Side-chain requirements of a minibinder against a DUF4440 protein

The target was a DUF4440 domain-containing protein from Gammaproteobacteria: MDILIEQEVALHQPDVRHNKQEVARLVHPSFREVGKSGRSFDFDTIMEMMAEEKTSLGHIHSQDFEIIPLEPSTHLLLYRTAWIDKLGTKAHFTKRSSIWSFNGENWQLKYHQGTPCEEFELVT

The starting design was a minibinder of 81 residues: GGRALFERVERELDATERVVKRRVAAGLTAEQYDRGAAVIERRREAMRRAAREQGMSPEDTLRLEVAFKRILLLYSDRRLY

The binder met the site with two helices and its C-terminal tail. Helix 2 lay against target K36, S37 and R39, and helix 3 covered target L57, W83, D85, L87 and H92. The tail, residues 76 to 81, ran past target G35 and F41 toward a region where the target's charged R17, E33 and R96 mixed with hydrophobic side chains.

Every structure and outcome here came from computer prediction, and none from experiment. Each variant carried three swaps in the binder and was compared with the reference, the best design up to that point, initially the starting design.

The first variant, Y33R, R78Q and Y81H, gave a large predicted loss. Binder R33 placed a positive charge beside target K36. Q78 gave up the arginine's salt bridges to target E33 and E53 and instead hydrogen-bonded to target T94, while H81 only grazed target I60 and R96, against which the tyrosine had rested. Any of these changes could have contributed.

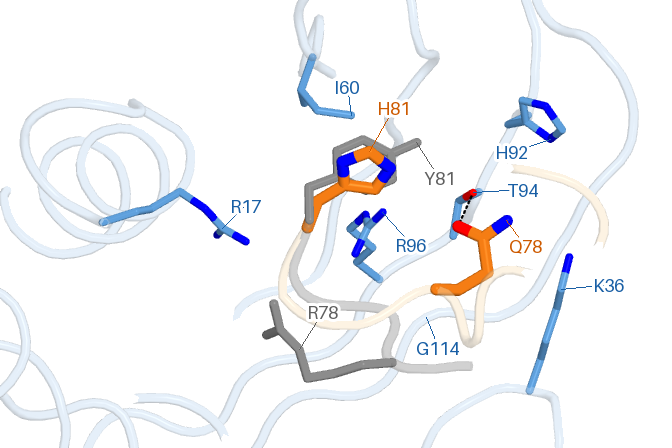
Y81H and R78Q near target R17, K36, I60, T94 and R96, with old side chains in gray, new ones in orange and target residues in blue. In every panel, a dashed line is a polar contact in that particular model; the text counts only contacts that most of the models share.

With T29I, R63T and E65K, predicted affinity fell sharply, and the binder could not be placed reliably. The original residues had only brushed target S37, L87 and L57, respectively, so their contacts did not explain the loss.

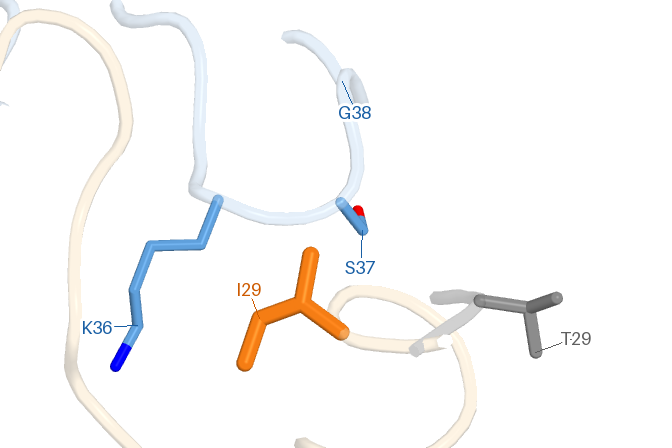
T29I beside target K36, S37 and G38, with the variant overlaid on the reference pose.

A30R, S76P and R78A were predicted to destabilize the complex severely, leaving no dependable structure. Alanine could not retain the salt bridges of binder R78 or match its reach toward target F41 and M49. Arginine at position 30 may also have repelled target R39, and proline may have distorted a stretch of backbone that had bonded to target K36.

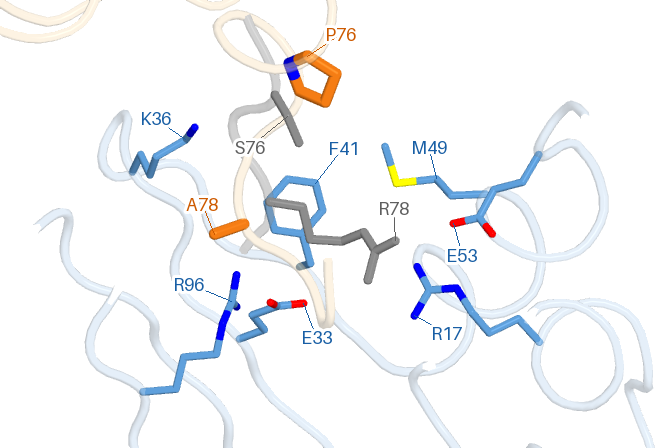
R78A and S76P with target E33, K36, F41, M49 and E53.

The combination of Y33S, V66E and R70G was computed to be highly unfavorable, and its binding mode was uncertain. In the reference, Y33 had lain against target K36 and S37, while V66 touched target D85 and R70 formed a salt bridge with it. The swaps plausibly removed aromatic packing, set one acid beside another and loosened helix 3 with a glycine.

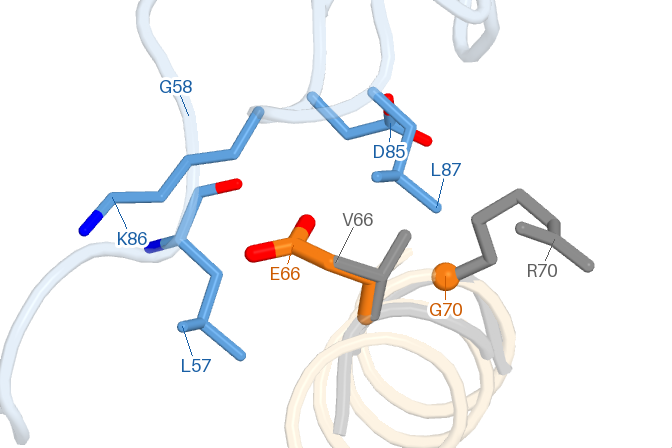
V66E and R70G near target L57, D85 and L87, superimposed on the reference pose.

L62F, E65N and D77F were predicted to diminish binding greatly. No trustworthy arrangement emerged, but the old contacts suggested a cause. Binder L62 and E65 had been peripheral, whereas D77 had hydrogen-bonded to the backbone of target K36 and S37 and to the S37 hydroxyl, and had paired with target R39. A phenyl ring could supply none of the carboxylate's bonds.

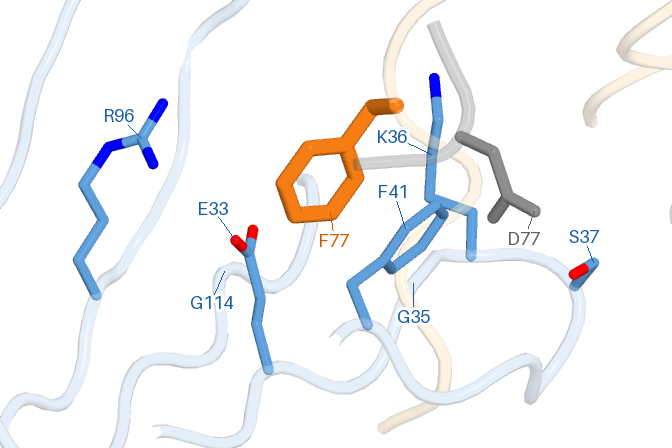
D77F among target G35, K36, S37 and F41, overlaid on the reference pose.

L28T, D34F and R70K brought a large predicted loss, with the complex left poorly defined. Phenylalanine removed the charge that had paired binder D34 with target R39. Lysine kept the positive charge that had faced target D85, though with a shorter reach, and L28 had scarcely met the target. The share of each swap could not be separated.

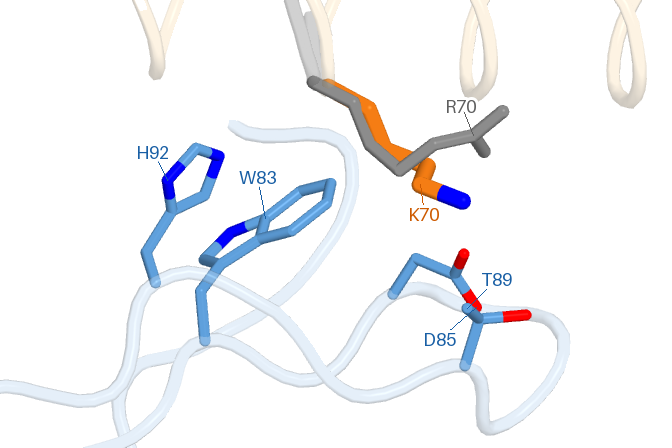
R70K with target W83, D85, T89 and H92.

For L28F, L62F and D77N, predicted affinity fell steeply, and the binder's position was again unresolved. Both leucines had sat at the fringe of the interface. Asparagine is about the size of aspartate but neutral, so the result was consistent with a need for negative charge beside target R39, although the added rings might also have interfered.

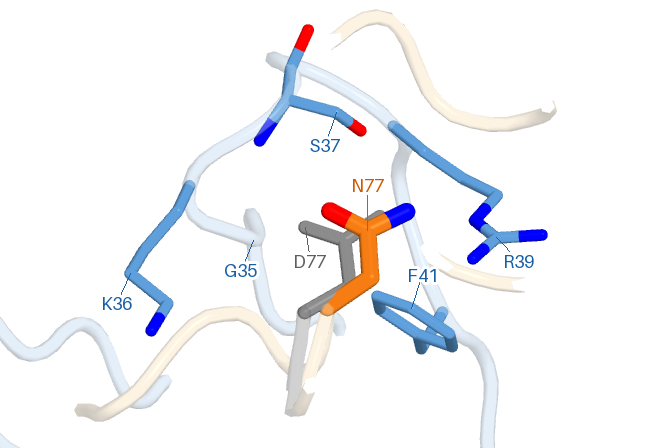
D77N near target K36, S37 and R39, with the variant placed on the reference pose.

A30I, D77L and Y81T were computed to be strongly unfavorable and yielded no reliable geometry. Leucine could not reproduce the polar side-chain contacts of binder D77, and threonine was probably too short to reach target I60 and R96 as Y81 had. Isoleucine added bulk where A30 had met target R39.

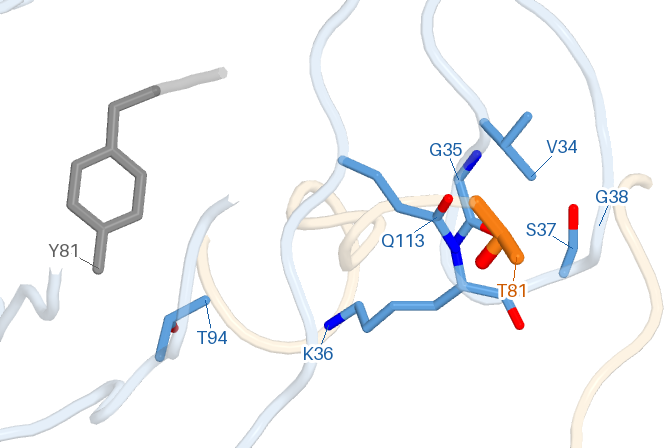
Y81T with target V34, G35, K36, T94 and Q113, after overlay on the reference pose.

Together, L28F, A30E and L73F produced a large predicted loss. The contacts offered little explanation: binder E30 gained a salt bridge to target R39, F73 still lay against target W83 and H92, and F28 remained marginal. Binder K69 did lose contact with target L57, perhaps because the rigid ring shifted helix 3. An added salt bridge was thus no guarantee of improvement.

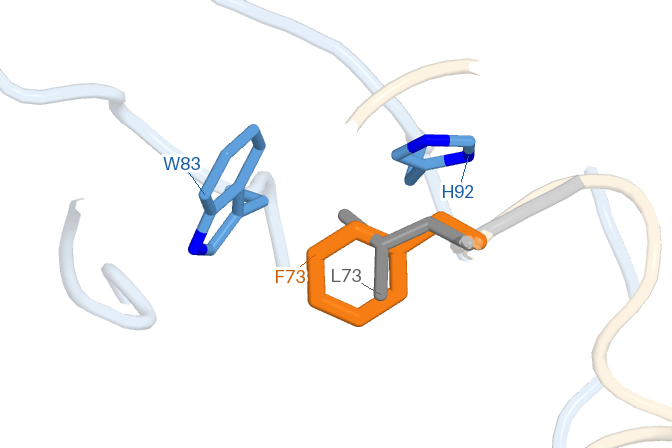
L73F against target W83 and H92.

E53R, K69Q and R79Q were predicted to stabilize the complex. Binder R79 had stood close to target R96, and glutamine removed that pairing of like charges, touched target K36 and hydrogen-bonded to the backbone of target G114. Q69 gave up the lysine's contact with target W83 but bonded to the backbone of target L57. Binder position 53 made no lasting contact before or after, so the glutamines were the likelier contributors, though neither was tested alone.

The tail also rearranged. Binder Y81 left target I60 and R96 for a pocket lined by target L11, F31, M50, L109 and H112, where it hydrogen-bonded to target E8 and H12. All three swaps were carried forward in the new reference.

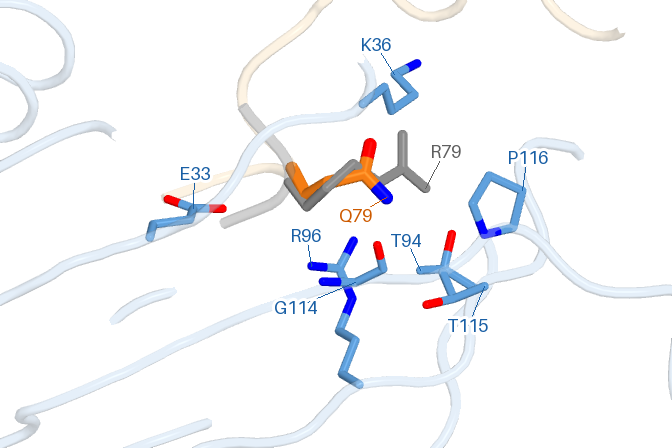
R79Q with target E33, K36, R96 and G114.

On this background, V66E, L74Y and D77E were predicted to diminish binding markedly. Binder E66 brought a negative charge close to target D85, where valine had made a nonpolar contact. E77 kept the salt bridge to target R39 but lost the hydrogen bonds to target K36, suggesting that an extra methylene spoiled the fit to that loop. Y74 preserved the leucine's contacts.

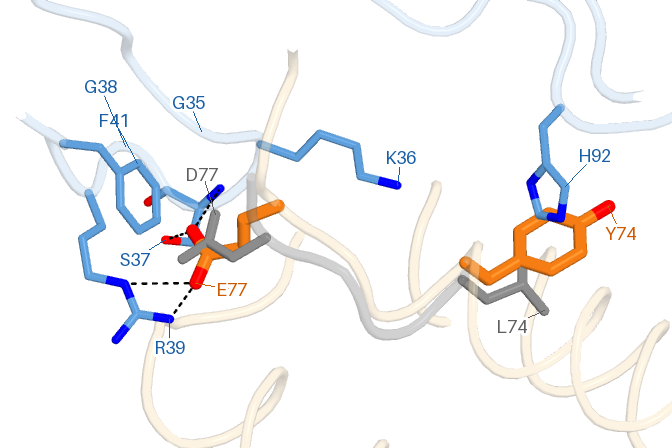
D77E and L74Y near target K36, S37, R39 and H92.

With V66L, L73V and Y81K, predicted affinity fell, though less steeply. Binder L66 kept the same partners as valine, but the shorter V73 lost target W83 and a backbone bond to target K36. K81 made only glancing contacts in place of the tyrosine's packing and hydrogen bonds, as might be expected of a charged side chain offered a largely hydrophobic pocket.

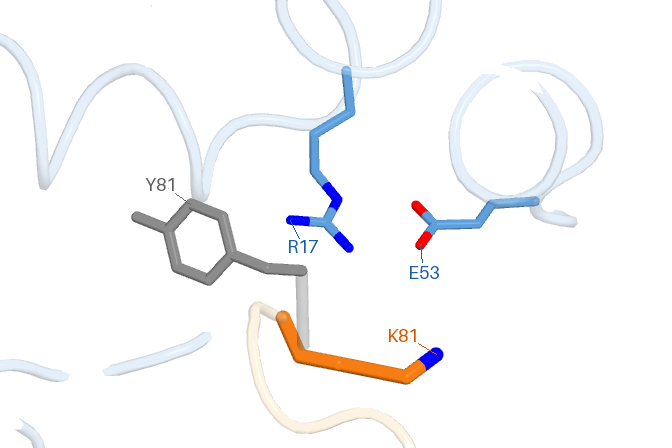
Y81K near target R17 and E53, with the reference binder overlaid on the variant's pose.

A30Y, L62Y and Q69M were computed to be very unfavorable. Binder M69 still touched target L57 but lacked the amide that had bonded to its backbone. Y30 stayed against target R39, yet the salt bridge from binder D34 to that arginine disappeared, possibly through crowding. New packing of Y62 against target K86 and L87 evidently did not compensate.

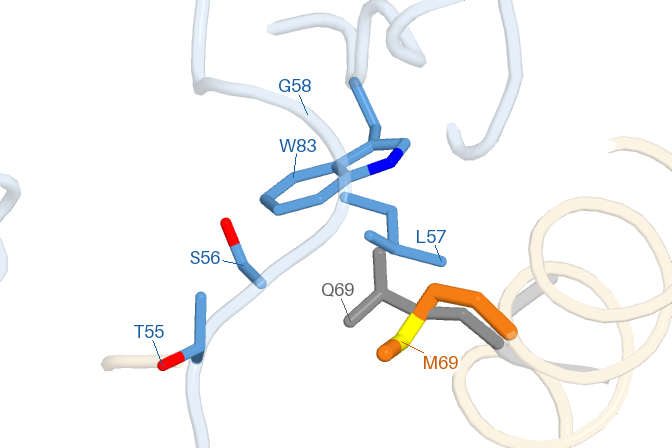
Q69M beside target S56, L57, G58 and W83.

V66K, L73V and D77E were predicted to destabilize the complex greatly, and no convincing placement was found. In earlier variants, binder V73 had fallen short of target W83 and E77 had lost its bonds to target K36, and both defects may have recurred here. Any attraction between binder K66 and target D85 was apparently too small to offset the loss.

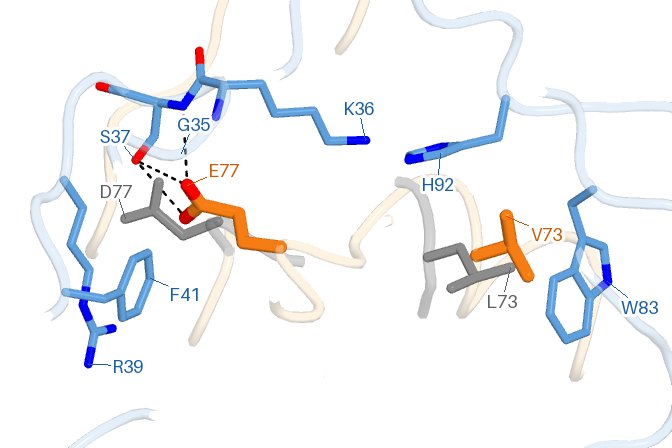
D77E and L73V with target K36, S37, R39, W83 and H92.

With R70Y, L73M and S76A, predicted affinity rose. Binder Y70 gave up the salt bridge to target D85, kept contact with target A91 and added packing against target H92, so that bridge appeared dispensable when a ring took its place. M73 retained the leucine's partners, including target W83 and H92, and may have fitted them more flexibly. A76 still bonded to target K36 through its backbone, which needed no serine hydroxyl. The gain could not be assigned to one swap, and all three passed into the new reference.

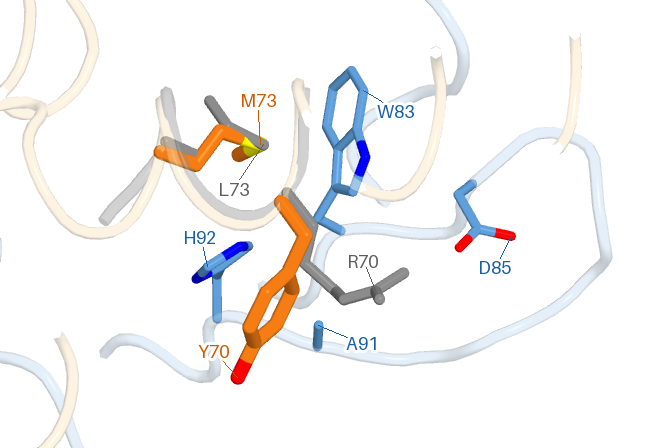
L73M and R70Y with target W83, D85, A91 and H92.

Q69F, D77L and Y81T gave a large predicted loss and an unreliable structure. Phenylalanine lacked the amide that had linked binder Q69 to target L57, and leucine lacked the carboxylate that had engaged target K36, S37 and R39. Threonine was probably too small to fill the pocket of binder Y81 or to reach target E8 and H12, so several anchors may have gone at once.

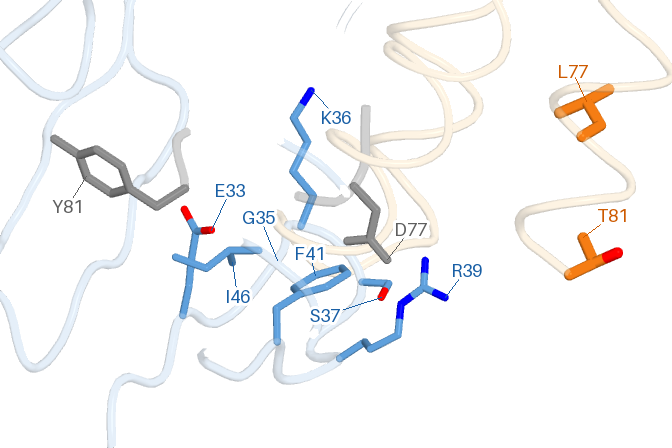
Y81T and D77L near target E33, K36, S37, R39 and F41, with the variant overlaid on the reference pose.

M73L, R78N and L80I were computed to be unfavorable. Restoring leucine at binder position 73 left its partners unchanged. N78 still touched target F41 and M49 and no longer set a like charge near target R17, but it lost the salt bridge to target E53. I80 moved to target F31, E33, I46 and M50, while binder Y81 lost its packing against target F31 and hydrogen bonds to target E8 and E33. The isoleucine may therefore have competed with the tyrosine for its pocket.

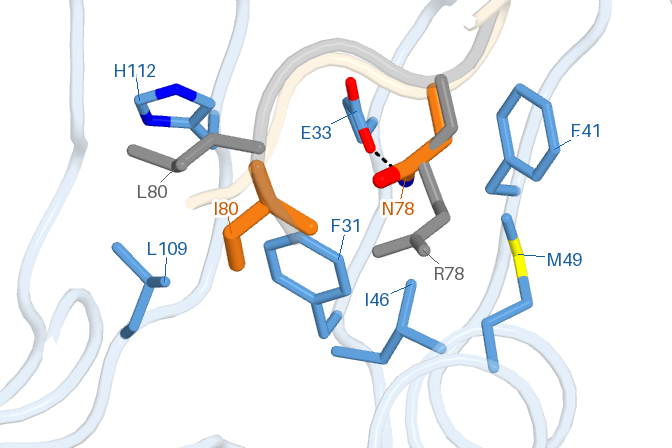
L80I and R78N among target F31, E33, F41, I46 and M49.

The best design overall carried E53R, K69Q, R70Y, L73M, S76A and R79Q. It had a confidently modelled interface and was predicted to bind better than the starting design. Its sequence was: GGRALFERVERELDATERVVKRRVAAGLTAEQYDRGAAVIERRREAMRRAARRQGMSPEDTLRLEVAFQYILMLYADRQLY

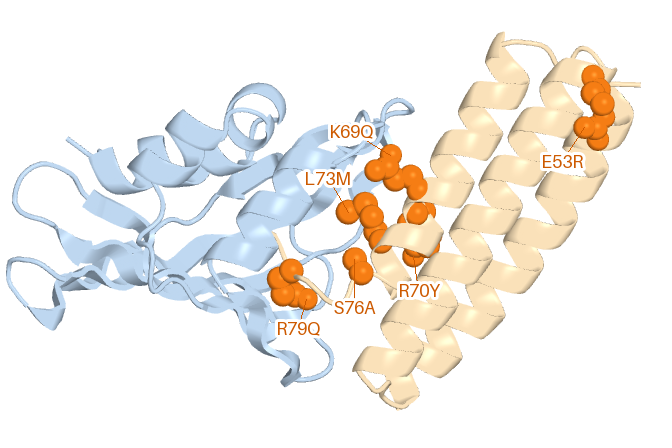
The final complex, with the target in pale blue, the binder in pale orange and the side chains that differ from the start as orange spheres.

The predictions favored a binder anchored by its tail, although each preference was inferred from swaps made in groups. Aspartate at binder position 77 appeared to have both the charge and the length to suit target K36, S37 and R39, since every variant replacing it, even with asparagine or glutamate, showed a large predicted loss. The favored tail continued with arginine at 78 to pair with target E53, neutral glutamine at 79 near target R96 and G114, leucine at 80 against target I60, and tyrosine at 81 to fill the hydrophobic pocket while bonding to target E8 and H12.

On helix 3, the predictions favored a small nonpolar residue at 66, an amide at 69 for the backbone of target L57, an aromatic ring at 70 against target H92, and a long, flexible nonpolar side chain at 73 against target W83. On helix 2, the best design kept alanine at 30 and aspartate at 34 beside target R39, and tyrosine at 33 over target K36 and S37. The computed losses argued against extra bulk at binder position 30, an acid at 66 next to target D85, valine or phenylalanine at 73, smaller or charged residues at 81, and above all the replacement of binder D77.